# Mutations in an antibody Fv designed against a YbhB/YbcL family protein

The target was a YbhB/YbcL family Raf kinase inhibitor-like protein from Microbacteriaceae.

Target sequence: MPNDPYEKLAPVPKLAVRAPFTNGDTLPDANVAPSHGGQGRSPALEWDAVDGAAAYLVTCYDPDAPTMSGFWHWVVYNIPGGVTSLPEGAGTGDEVDLPEGAKAGFNETLGREYRGAAPPAGHGPHRYFFTVSALDATLDIPDNLTGARVNFMAREHVIARGHVHAVFENTGA

Starting Fv, numbered sequentially along each chain: VH: EVQLQESGPSLVKPSQTLSLTCSVTGDSKKKKAWSWIRKFPGNKLEYMGYITSKGTTYYHPSLKSRISITRDTSKNQHYLQLSSVTTEDTATYYCANVKLVYWGEGTLVTVSA VL: DIVLTQSPATLSVTPGDSVSLSCRASQSIFHLLHWYQQKSHESPRLLIKYASNLESGIPSRFSGSGSGTDFTLSINSVETEDFGMYFCQQRVSFPFTFGGGTKLEIK

The two are predicted to dock like this:
Amino acid sequence: MPNDPYEKLAPVPKLAVRAPFTNGDTLPDANVAPSHGGQGRSPALEWDAVDGAAAYLVTCYDPDAPTMSGFWHWVVYNIPGGVTSLPEGAGTGDEVDLPEGAKAGFNETLGREYRGAAPPAGHGPHRYFFTVSALDATLDIPDNLTGARVNFMAREHVIARGHVHAVFENTGA
Amino acid sequence: EVQLQESGPSLVKPSQTLSLTCSVTGDSKKKKAWSWIRKFPGNKLEYMGYITSKGTTYYHPSLKSRISITRDTSKNQHYLQLSSVTTEDTATYYCANVKLVYWGEGTLVTVSA
Amino acid sequence: DIVLTQSPATLSVTPGDSVSLSCRASQSIFHLLHWYQQKSHESPRLLIKYASNLESGIPSRFSGSGSGTDFTLSINSVETEDFGMYFCQQRVSFPFTFGGGTKLEIK
């Protein structure tokens, strides 16, 4: 069985997450790295509001990356509870189009921007999971944490979670 | 607080390059990502493109072969160049932040022989 | 490109009237629609973001609603300083297109 990034998480109510793609679709060129023919923009995302959410955490995670620990492409936390969408390109650059109050953690290249999909040739398709976690509090955490650490610090505050994923394969030349 | 001001020529001949400067004053240390917008006669607005805090650029597809957005962070300035202009490029040009919260005053550029 | 169609093109009102301006998208833009005001000889001003979130400093007589493809900007009890152009803009897909505008004029 492929690695399920949600299997060991504490169970919470599901929230619906929407993107310009549905589960299992090929990731649009807009969201693929320039090195792989894409534009490097984060996708537009929308999710259902959760009663009691003070904040949201949005991440993009590739569990299929050859790092023994996956690859975090994007980490955005403290999105205000009244905000239930992000525009395309919200993760481009440091804080371009992030909602007021939102913070970016470090991706796996130790930047804060969305990193487009760039899997190695010959690996078959990689999965890119866009996860929204509703939190009952804003996070008071250091501003230099990576995706795994931000999720760890948030774990007791999650009151709902949902995701959508797309796939992308580098078939080589 | 954050203030933007466009500068450059008001008249450009067809086939030449339109060059504009946006100067930013105020609390600019939080913002390094900027955009250019133009308003045509008849009130049509166009989001021409933007430059991110990392220097990556995104351009409207219809302009991609002719447009360049660059910046000089030490001067708090960013620049628009639009090559091979025609009379259809006559517009008021605005600089703004990417979220379009802060706008410059706008500068009318007329393309005429 | 996503096309935004604003209606009516011109709306003439008496101060004190309440009005609604329409913006319709050619495809779903979720809640990612912003509204801007532009008065004569001024730069555009952001009024509403994410369809319904009032920007800081904007009077509470302005409100927004809608999702998907149909959006409305409402002004309760129009004041003389409200006349000018109103534009919607989508931010779901680059290029971030604007509507053609509605001119609000005082009768």
């Amino acid at each position: 069985m492929p690695n399920d990034p949600y299997e060991k998480l504490a169970p919470v109510p599901k929230l619906a997450v929407r993107a310009p793609f549905t589960n299992g679709d090929t990731l649009p060129d807009a969201n693929v790295a320039p090195s792989h023919g894409g534009q490097g923009r984060s996708p537009a995302l929308e999710w259902d509001a959760v009663d009691g959410a003070a904040a949201y955490l949005v991440t993009c995670y590739d569990p299929d990356a050859p790092t023994m620990s996956g690859f975090w492409h994007w980490v955005v936390y403290n999105i205000p509870g009244g905000v239930t969408s992000l525009p395309e390109g919200a993760g481009t650059g440091d804080e371009v189009d992030l909602p007021e109050g939102a913070k970016a953690g470090f991706n796996e290249t130790l930047g804060r921007e969305y990193r487009g999909a760039a899997p190695p040739a010959g690996h078959g398709p990689h999965r890119y999971f866009f996860t929204v976690s509703a939190l009952d509090a804003t996070l008071d955490i250091p501003d230099n944490l990576t995706g795994a650490r931000v999720n760890f610090m948030a774990r007791e505050h999650v009151i709902a979670r949902g995701h959508v994923h797309a796939v992308f394969e580098n078939t080589g030349a | 607080e954050v203030q933007l001001q466009e500068s450059g020529p008001s008249l450009v001949k067809p086939s030449q390059t339109l060059s504009l400067t946006c100067s930013v004053t105020g609390d600019s240390k939080k913002k390094k990502a900027w955009s250019w917008i133009r308003k045509f006669p008849g009130n049509k607005l166009e989001y021409m493109g933007y430059i991110t805090s990392k220097g990556t650029t995104y351009y409207h597809p219809s302009l991609k072969s002719r447009i360049s957005i660059t910046r000089d962070t030490s001067k708090n300035q960013h620049y628009l160049q639009l090559s091979s202009v025609t009379t259809e490029d006559t517009a008021t040009y605005y600089c703004a932040n990417v979220k379009l919260v802060y706008w410059g005053e706008g500068t009318l550029v007329t393309v005429s022989a | 490109d996503i096309v935004l169609t604003q209606s009516p093109a011109t709306l003439s009102v008496t101060p004190g009237d309440s009005v609604s301006l329409s913006c319709r998208a050619s495809q779903s833009i979720f809640h990612l629609l912003h509204w801007y005001q532009q008065k004569s000889h001024e730069s555009p001003r952001l009024l509403i973001k994410y369809a319904s979130n009032l920007e800081s400093g904007i009077p509470s007589r302005f409100s927004g609603s809608g999702s998907g493809t149909d959006f409305t900007l409402s002004i309760n009890s129009v004041e003389t300083e409200d006349f000018g152009m109103y534009f919607c803009q989508q931010r779901v897909s680059f290029p971030f297109t604007f509507g053609g505008g509605t001119k609000l004029e005082i009768k």

All structures and binding outcomes here were predicted, and none came from measurement.

1. Light Leu32 to Val with light Phe96 to Ser greatly decreased predicted affinity relative to the parent, the starting design. Light Leu32 had rested against target Ser85, Leu86 and Pro87, while light Phe96 only grazed target Glu88. The shorter valine may have lost the leucine's packing, but the mutant could not be placed reliably on the target.

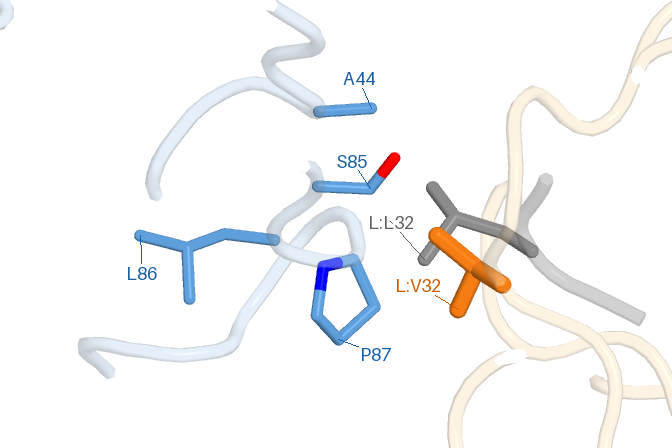
Light Leu32 to Val, with the old side chain in gray, the new one in orange, and target Ala44, Ser85, Leu86 and Pro87 in blue. Each close-up shows one of several predicted models, with close polar atoms joined by dashes; only those that persist from model to model count as bonds in the text.

2. With light Val92 to Asp and light Phe94 to Gly, the modelled interface deteriorated severely, leaving no dependable binding position. In the parent, light Val92 lay against target Ala44, and the light Phe94 backbone hydrogen-bonded to target Glu88. Aspartate probably suited this nonpolar contact poorly, and glycine may have loosened the loop.

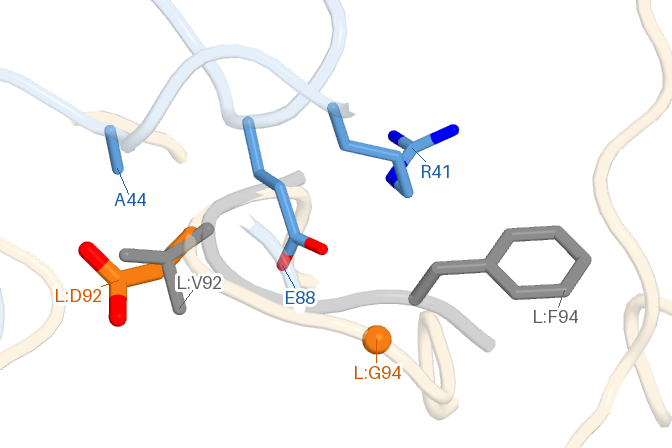
Light Val92 to Asp and Phe94 to Gly, beside target Arg41, Ala44 and Glu88.

3. Heavy Val98 to Ile and light Arg91 to Phe brought a large decrease in predicted affinity. Heavy Val98 had only brushed target Asp97, whereas light Arg91 formed a salt bridge with it and a hydrogen bond between backbones with target Glu88. The mutant's contacts were uncertain, but phenylalanine could not have kept the charge pairing.

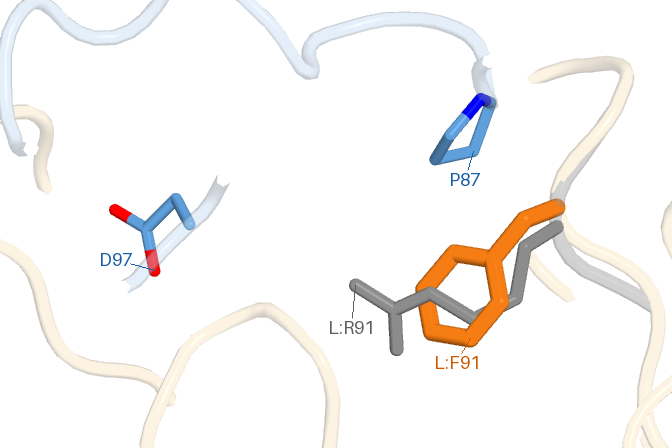
Light Arg91 to Phe, with target Pro87 and Asp97.

4. In the mutant carrying heavy Tyr58 to Trp and light Phe96 to Val, the modelled interface deteriorated sharply. Heavy Tyr58 had lain against target Gln39 and Arg41, hydrogen-bonding to the former's backbone. The larger indole may not have fitted, or light Phe96 may have supported the binding loops despite its scant target contact. No trustworthy complex emerged to decide the matter.

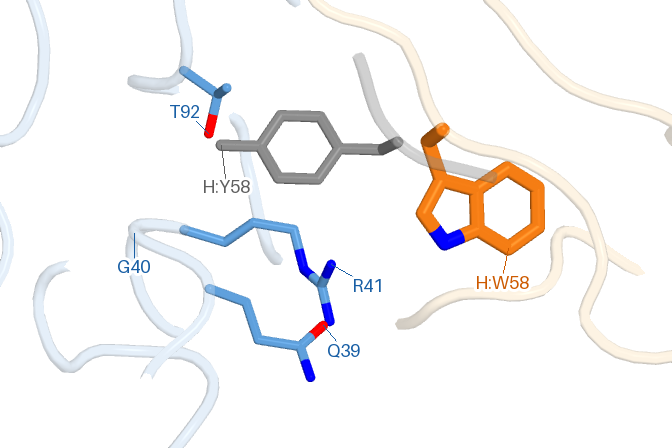
Heavy Tyr58 to Trp, near target Gln39, Gly40, Arg41 and Thr92.

5. Light Leu32 to Arg, paired with light Ser93 to Pro, decreased predicted affinity steeply and left the binding mode unresolved. Arginine brought a long, charged side chain to the leucine's seat on target Ser85 to Pro87. Light Ser93 had hardly met target Glu88, but proline could have distorted the neighbouring backbone that bonded to it.

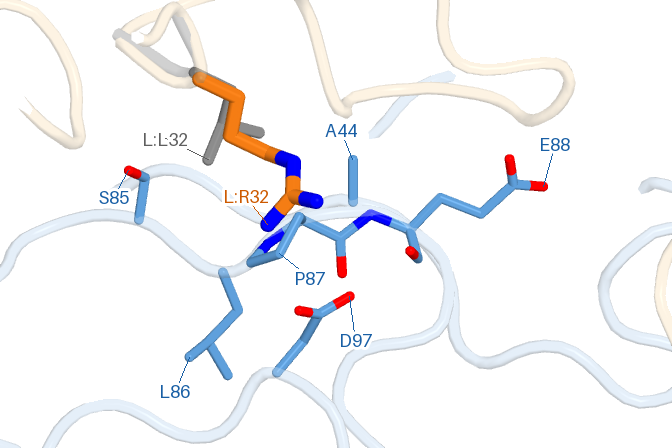
Light Leu32 to Arg, overlaid on the parent's pose, with target Ala44, Ser85 to Glu88 and Asp97.

6. After light Phe30 to His and light Ser93 to Tyr, the modelled interface deteriorated greatly. Light Phe30 had covered target Ala19 and Glu46, and the smaller, more polar histidine may have done so less well. Tyrosine might also have crowded the loop near target Glu88, although the mutant's placement was too doubtful to confirm either idea.

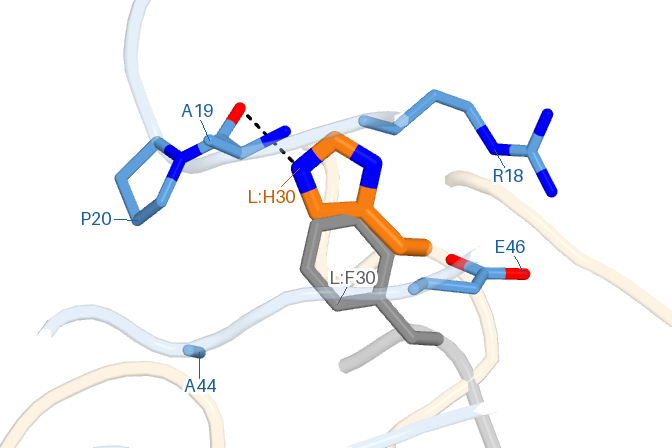
Light Phe30 to His, among target Arg18, Ala19, Pro20, Ala44 and Glu46.

7. Combining heavy Lys54 to Leu with light Leu32 to Phe caused a marked decrease in predicted affinity, with no credible bound arrangement. Heavy Lys54 had made only glancing contact with target Glu113, yet its charge may have complemented this acidic protein. Phenylalanine was possibly too bulky for the space beside target Leu86 and Pro87.

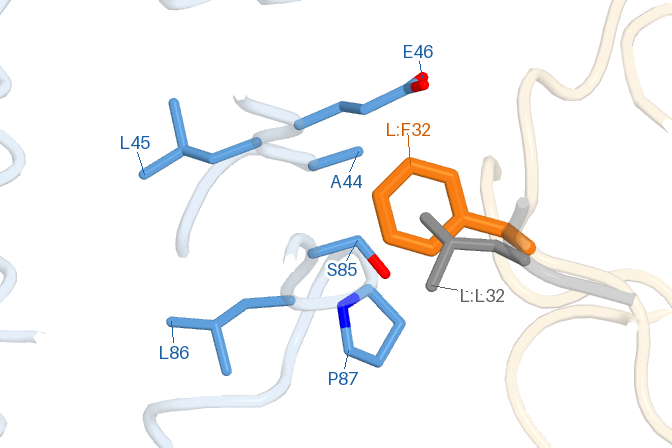
Light Leu32 to Phe, with target Ala44 to Glu46 and Ser85 to Pro87.

8. Heavy Lys54 to Tyr and light Phe30 to Tyr made the modelled interface deteriorate severely. The pair removed a positive charge near target Glu113 and added a hydroxyl to the ring lying on target Ala19 and Glu46. The mutant had no reliable pose, and the parent's contacts did not readily explain so large a loss.

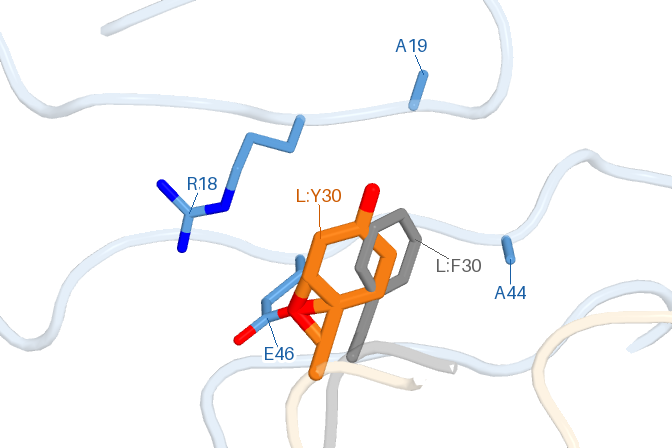
Light Phe30 to Tyr, beside target Arg18, Ala19, Ala44 and Glu46.

9. With light Arg91 to His and light Phe94 to His, predicted affinity decreased sharply. Both parent residues had held target Glu88 through their backbones, and the arginine also paired with target Asp97. Histidine, shorter and mostly neutral, was probably a poor substitute in that pairing, though the new contacts could not be established.

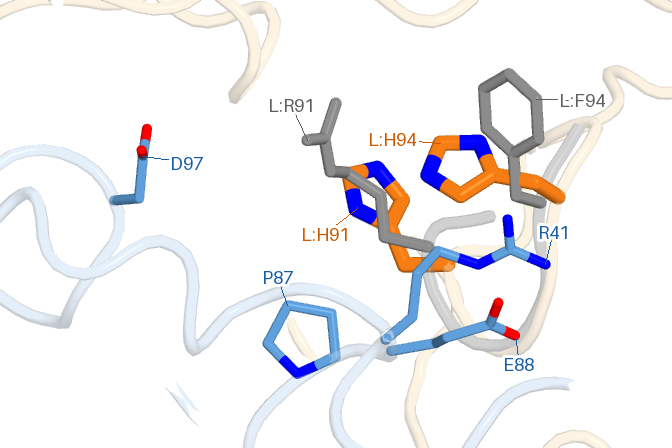
Light Arg91 to His and Phe94 to His, with target Arg41, Pro87, Glu88 and Asp97.

10. Heavy Ala33 to Phe together with heavy Tyr58 to Arg led to a large deterioration of the modelled interface and an undetermined binding position. Heavy Ala33 had just reached target Val96, perhaps leaving too little room for a ring. Arginine replaced an aromatic contact with target Arg41 and may have repelled it.

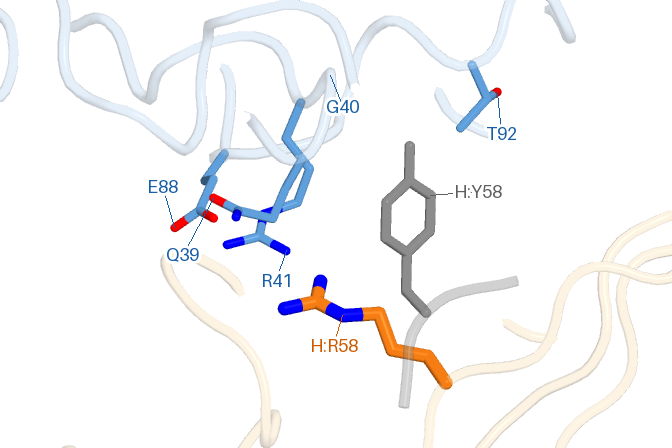
Heavy Tyr58 to Arg, near target Gln39 to Arg41, Glu88 and Thr92.

11. Heavy Ala33 to Thr with light Val92 to Phe greatly increased predicted affinity, and this mutant became the parent. Heavy Thr33 gained a hydrogen bond to target Asp97, its small hydroxyl group suiting the carboxylate. Light Phe92 kept the contact with target Ala44 and extended to target Pro20, covering more nonpolar surface. Elsewhere, light Phe30 reached target Leu45, while heavy Ser53 lost its packing against target Asp94. Either mutation, or both, could have produced the gain.

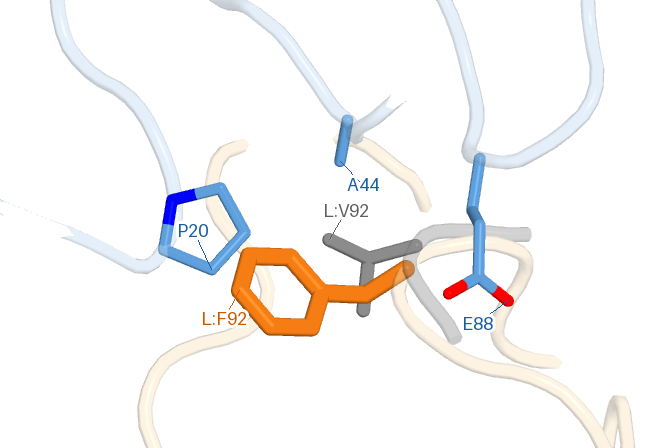
Light Val92 to Phe, with target Pro20, Ala44 and Glu88.

12. On adding heavy Lys32 to Tyr and heavy Val98 to Lys, the modelled interface improved, and both were carried forward. Heavy Lys32 had only skimmed target Asp94, whereas the tyrosine settled against nonpolar target Val96. Heavy Lys98 retained the packing that valine by then made with target Asp97 and hydrogen-bonded to the target Gly89 backbone; its charge plausibly suited the acidic surroundings. Heavy Lys30 also met target Val96, and heavy Thr33 and Ser53 gained hydrogen bonds to target Asp94, while heavy Tyr58 lost its bond to target Gln39.

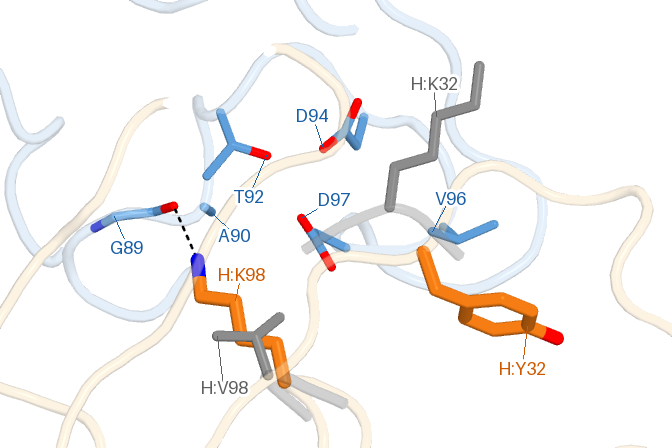
Heavy Lys32 to Tyr and Val98 to Lys, among target Gly89, Thr92, Asp94, Val96 and Asp97.

13. Heavy Tyr58 to Phe and light Phe94 to Tyr increased predicted affinity, giving a new parent. Light Tyr94 preserved the contact with target Arg41 and the backbone bond to target Glu88, and added packing against target Glu88 and Gly89. Heavy Phe58 scarcely reached target Arg41, but its hydroxyl may have been dispensable once the bond to target Gln39 had gone. Heavy Tyr50 replaced heavy Thr52 against target Thr92, heavy Lys31 met target Asp94, and the heavy Thr33 backbone bonded to target Asp97. The two recently gained bonds to target Asp94 disappeared, and no single change could be credited with the result.

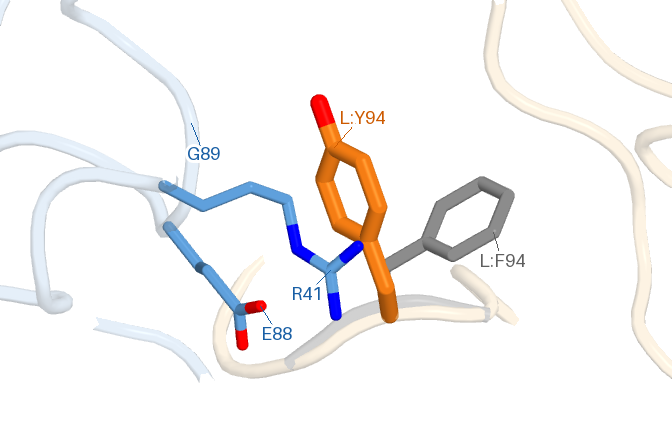
Light Phe94 to Tyr, beside target Arg41, Glu88 and Gly89.

14. With heavy Lys31 to Leu and light Leu32 to Lys, the modelled interface deteriorated greatly, so the parent was retained. Light Lys32 hydrogen-bonded to target Ser85 but, of the leucine's packing partners, kept only target Pro87. Heavy Leu31 merely grazed target Asp94 and Glu95, where lysine had lain against the aspartate. The Fv shifted: heavy Tyr32 moved from target Val96 to Glu95, and heavy Thr33 lost its bonds to target Asp97. Renewed bonds from heavy Thr33 and Ser53 to target Asp94 apparently did not compensate.

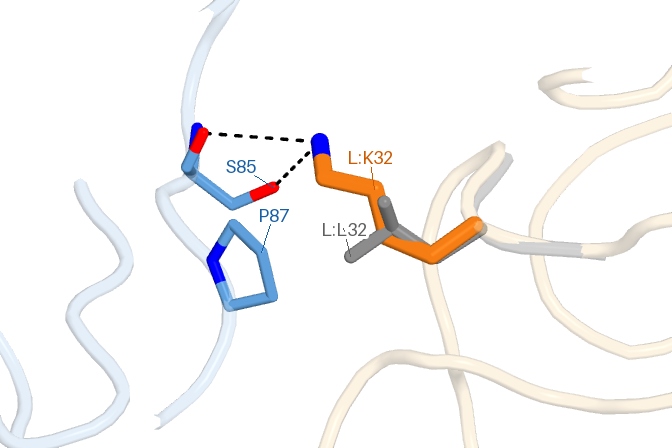
Light Leu32 to Lys, with the parent overlaid on the mutant's pose, beside target Ser85 and Pro87.

Mutant 13 was the best design overall, with predicted affinity far above that of the start. It carried heavy Tyr32, Thr33, Phe58 and Lys98, and light Phe92 and Tyr94.

Final sequence: VH: EVQLQESGPSLVKPSQTLSLTCSVTGDSKKKYTWSWIRKFPGNKLEYMGYITSKGTTFYHPSLKSRISITRDTSKNQHYLQLSSVTTEDTATYYCANKKLVYWGEGTLVTVSA VL: DIVLTQSPATLSVTPGDSVSLSCRASQSIFHLLHWYQQKSHESPRLLIKYASNLESGIPSRFSGSGSGTDFTLSINSVETEDFGMYFCQQRFSYPFTFGGGTKLEIK

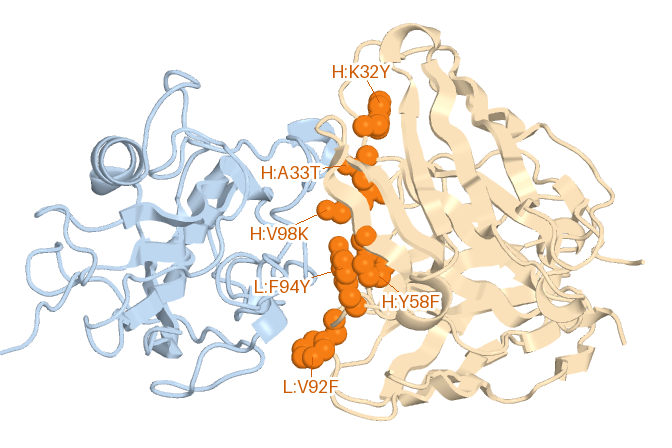
The whole final complex, with the target in pale blue, the Fv in pale orange and the side chains that differ from the start as orange spheres.

The predictions favored a light chain built around hydrophobic and aromatic packing: Phe30 over target Arg18, Ala19 and Ala44 to Glu46; Leu32 on target Ser85 to Pro87; Phe92 on target Pro20 and Ala44; and Tyr94 against target Arg41, Glu88 and Gly89. Light His31 supplied hydrogen bonds to target Glu46, Thr84 and Ser85, and the backbones of light Arg91 and Tyr94 held target Glu88.

Along the acidic target stretch from Asp94 to Asp97, they favored hydrogen-bond donors and positive charge: a small hydroxyl side chain at heavy 33 and 53, and lysines at heavy 31, 54, 98 and 99, with an aromatic ring at heavy 32 covering target Val96.

They disfavored smaller, bulkier or charged replacements for light Leu32, substitutions of light Phe30, Arg91, Ser93 and Phe96, and loss of heavy Lys31 or Lys54. Aspartate at light 92, glycine or histidine at light 94, phenylalanine at heavy 33 and tryptophan or arginine at heavy 58 also accompanied large predicted losses. Because every mutation came with a partner, these preferences remained inferences, the one for leucine at light 32 having recurred most often.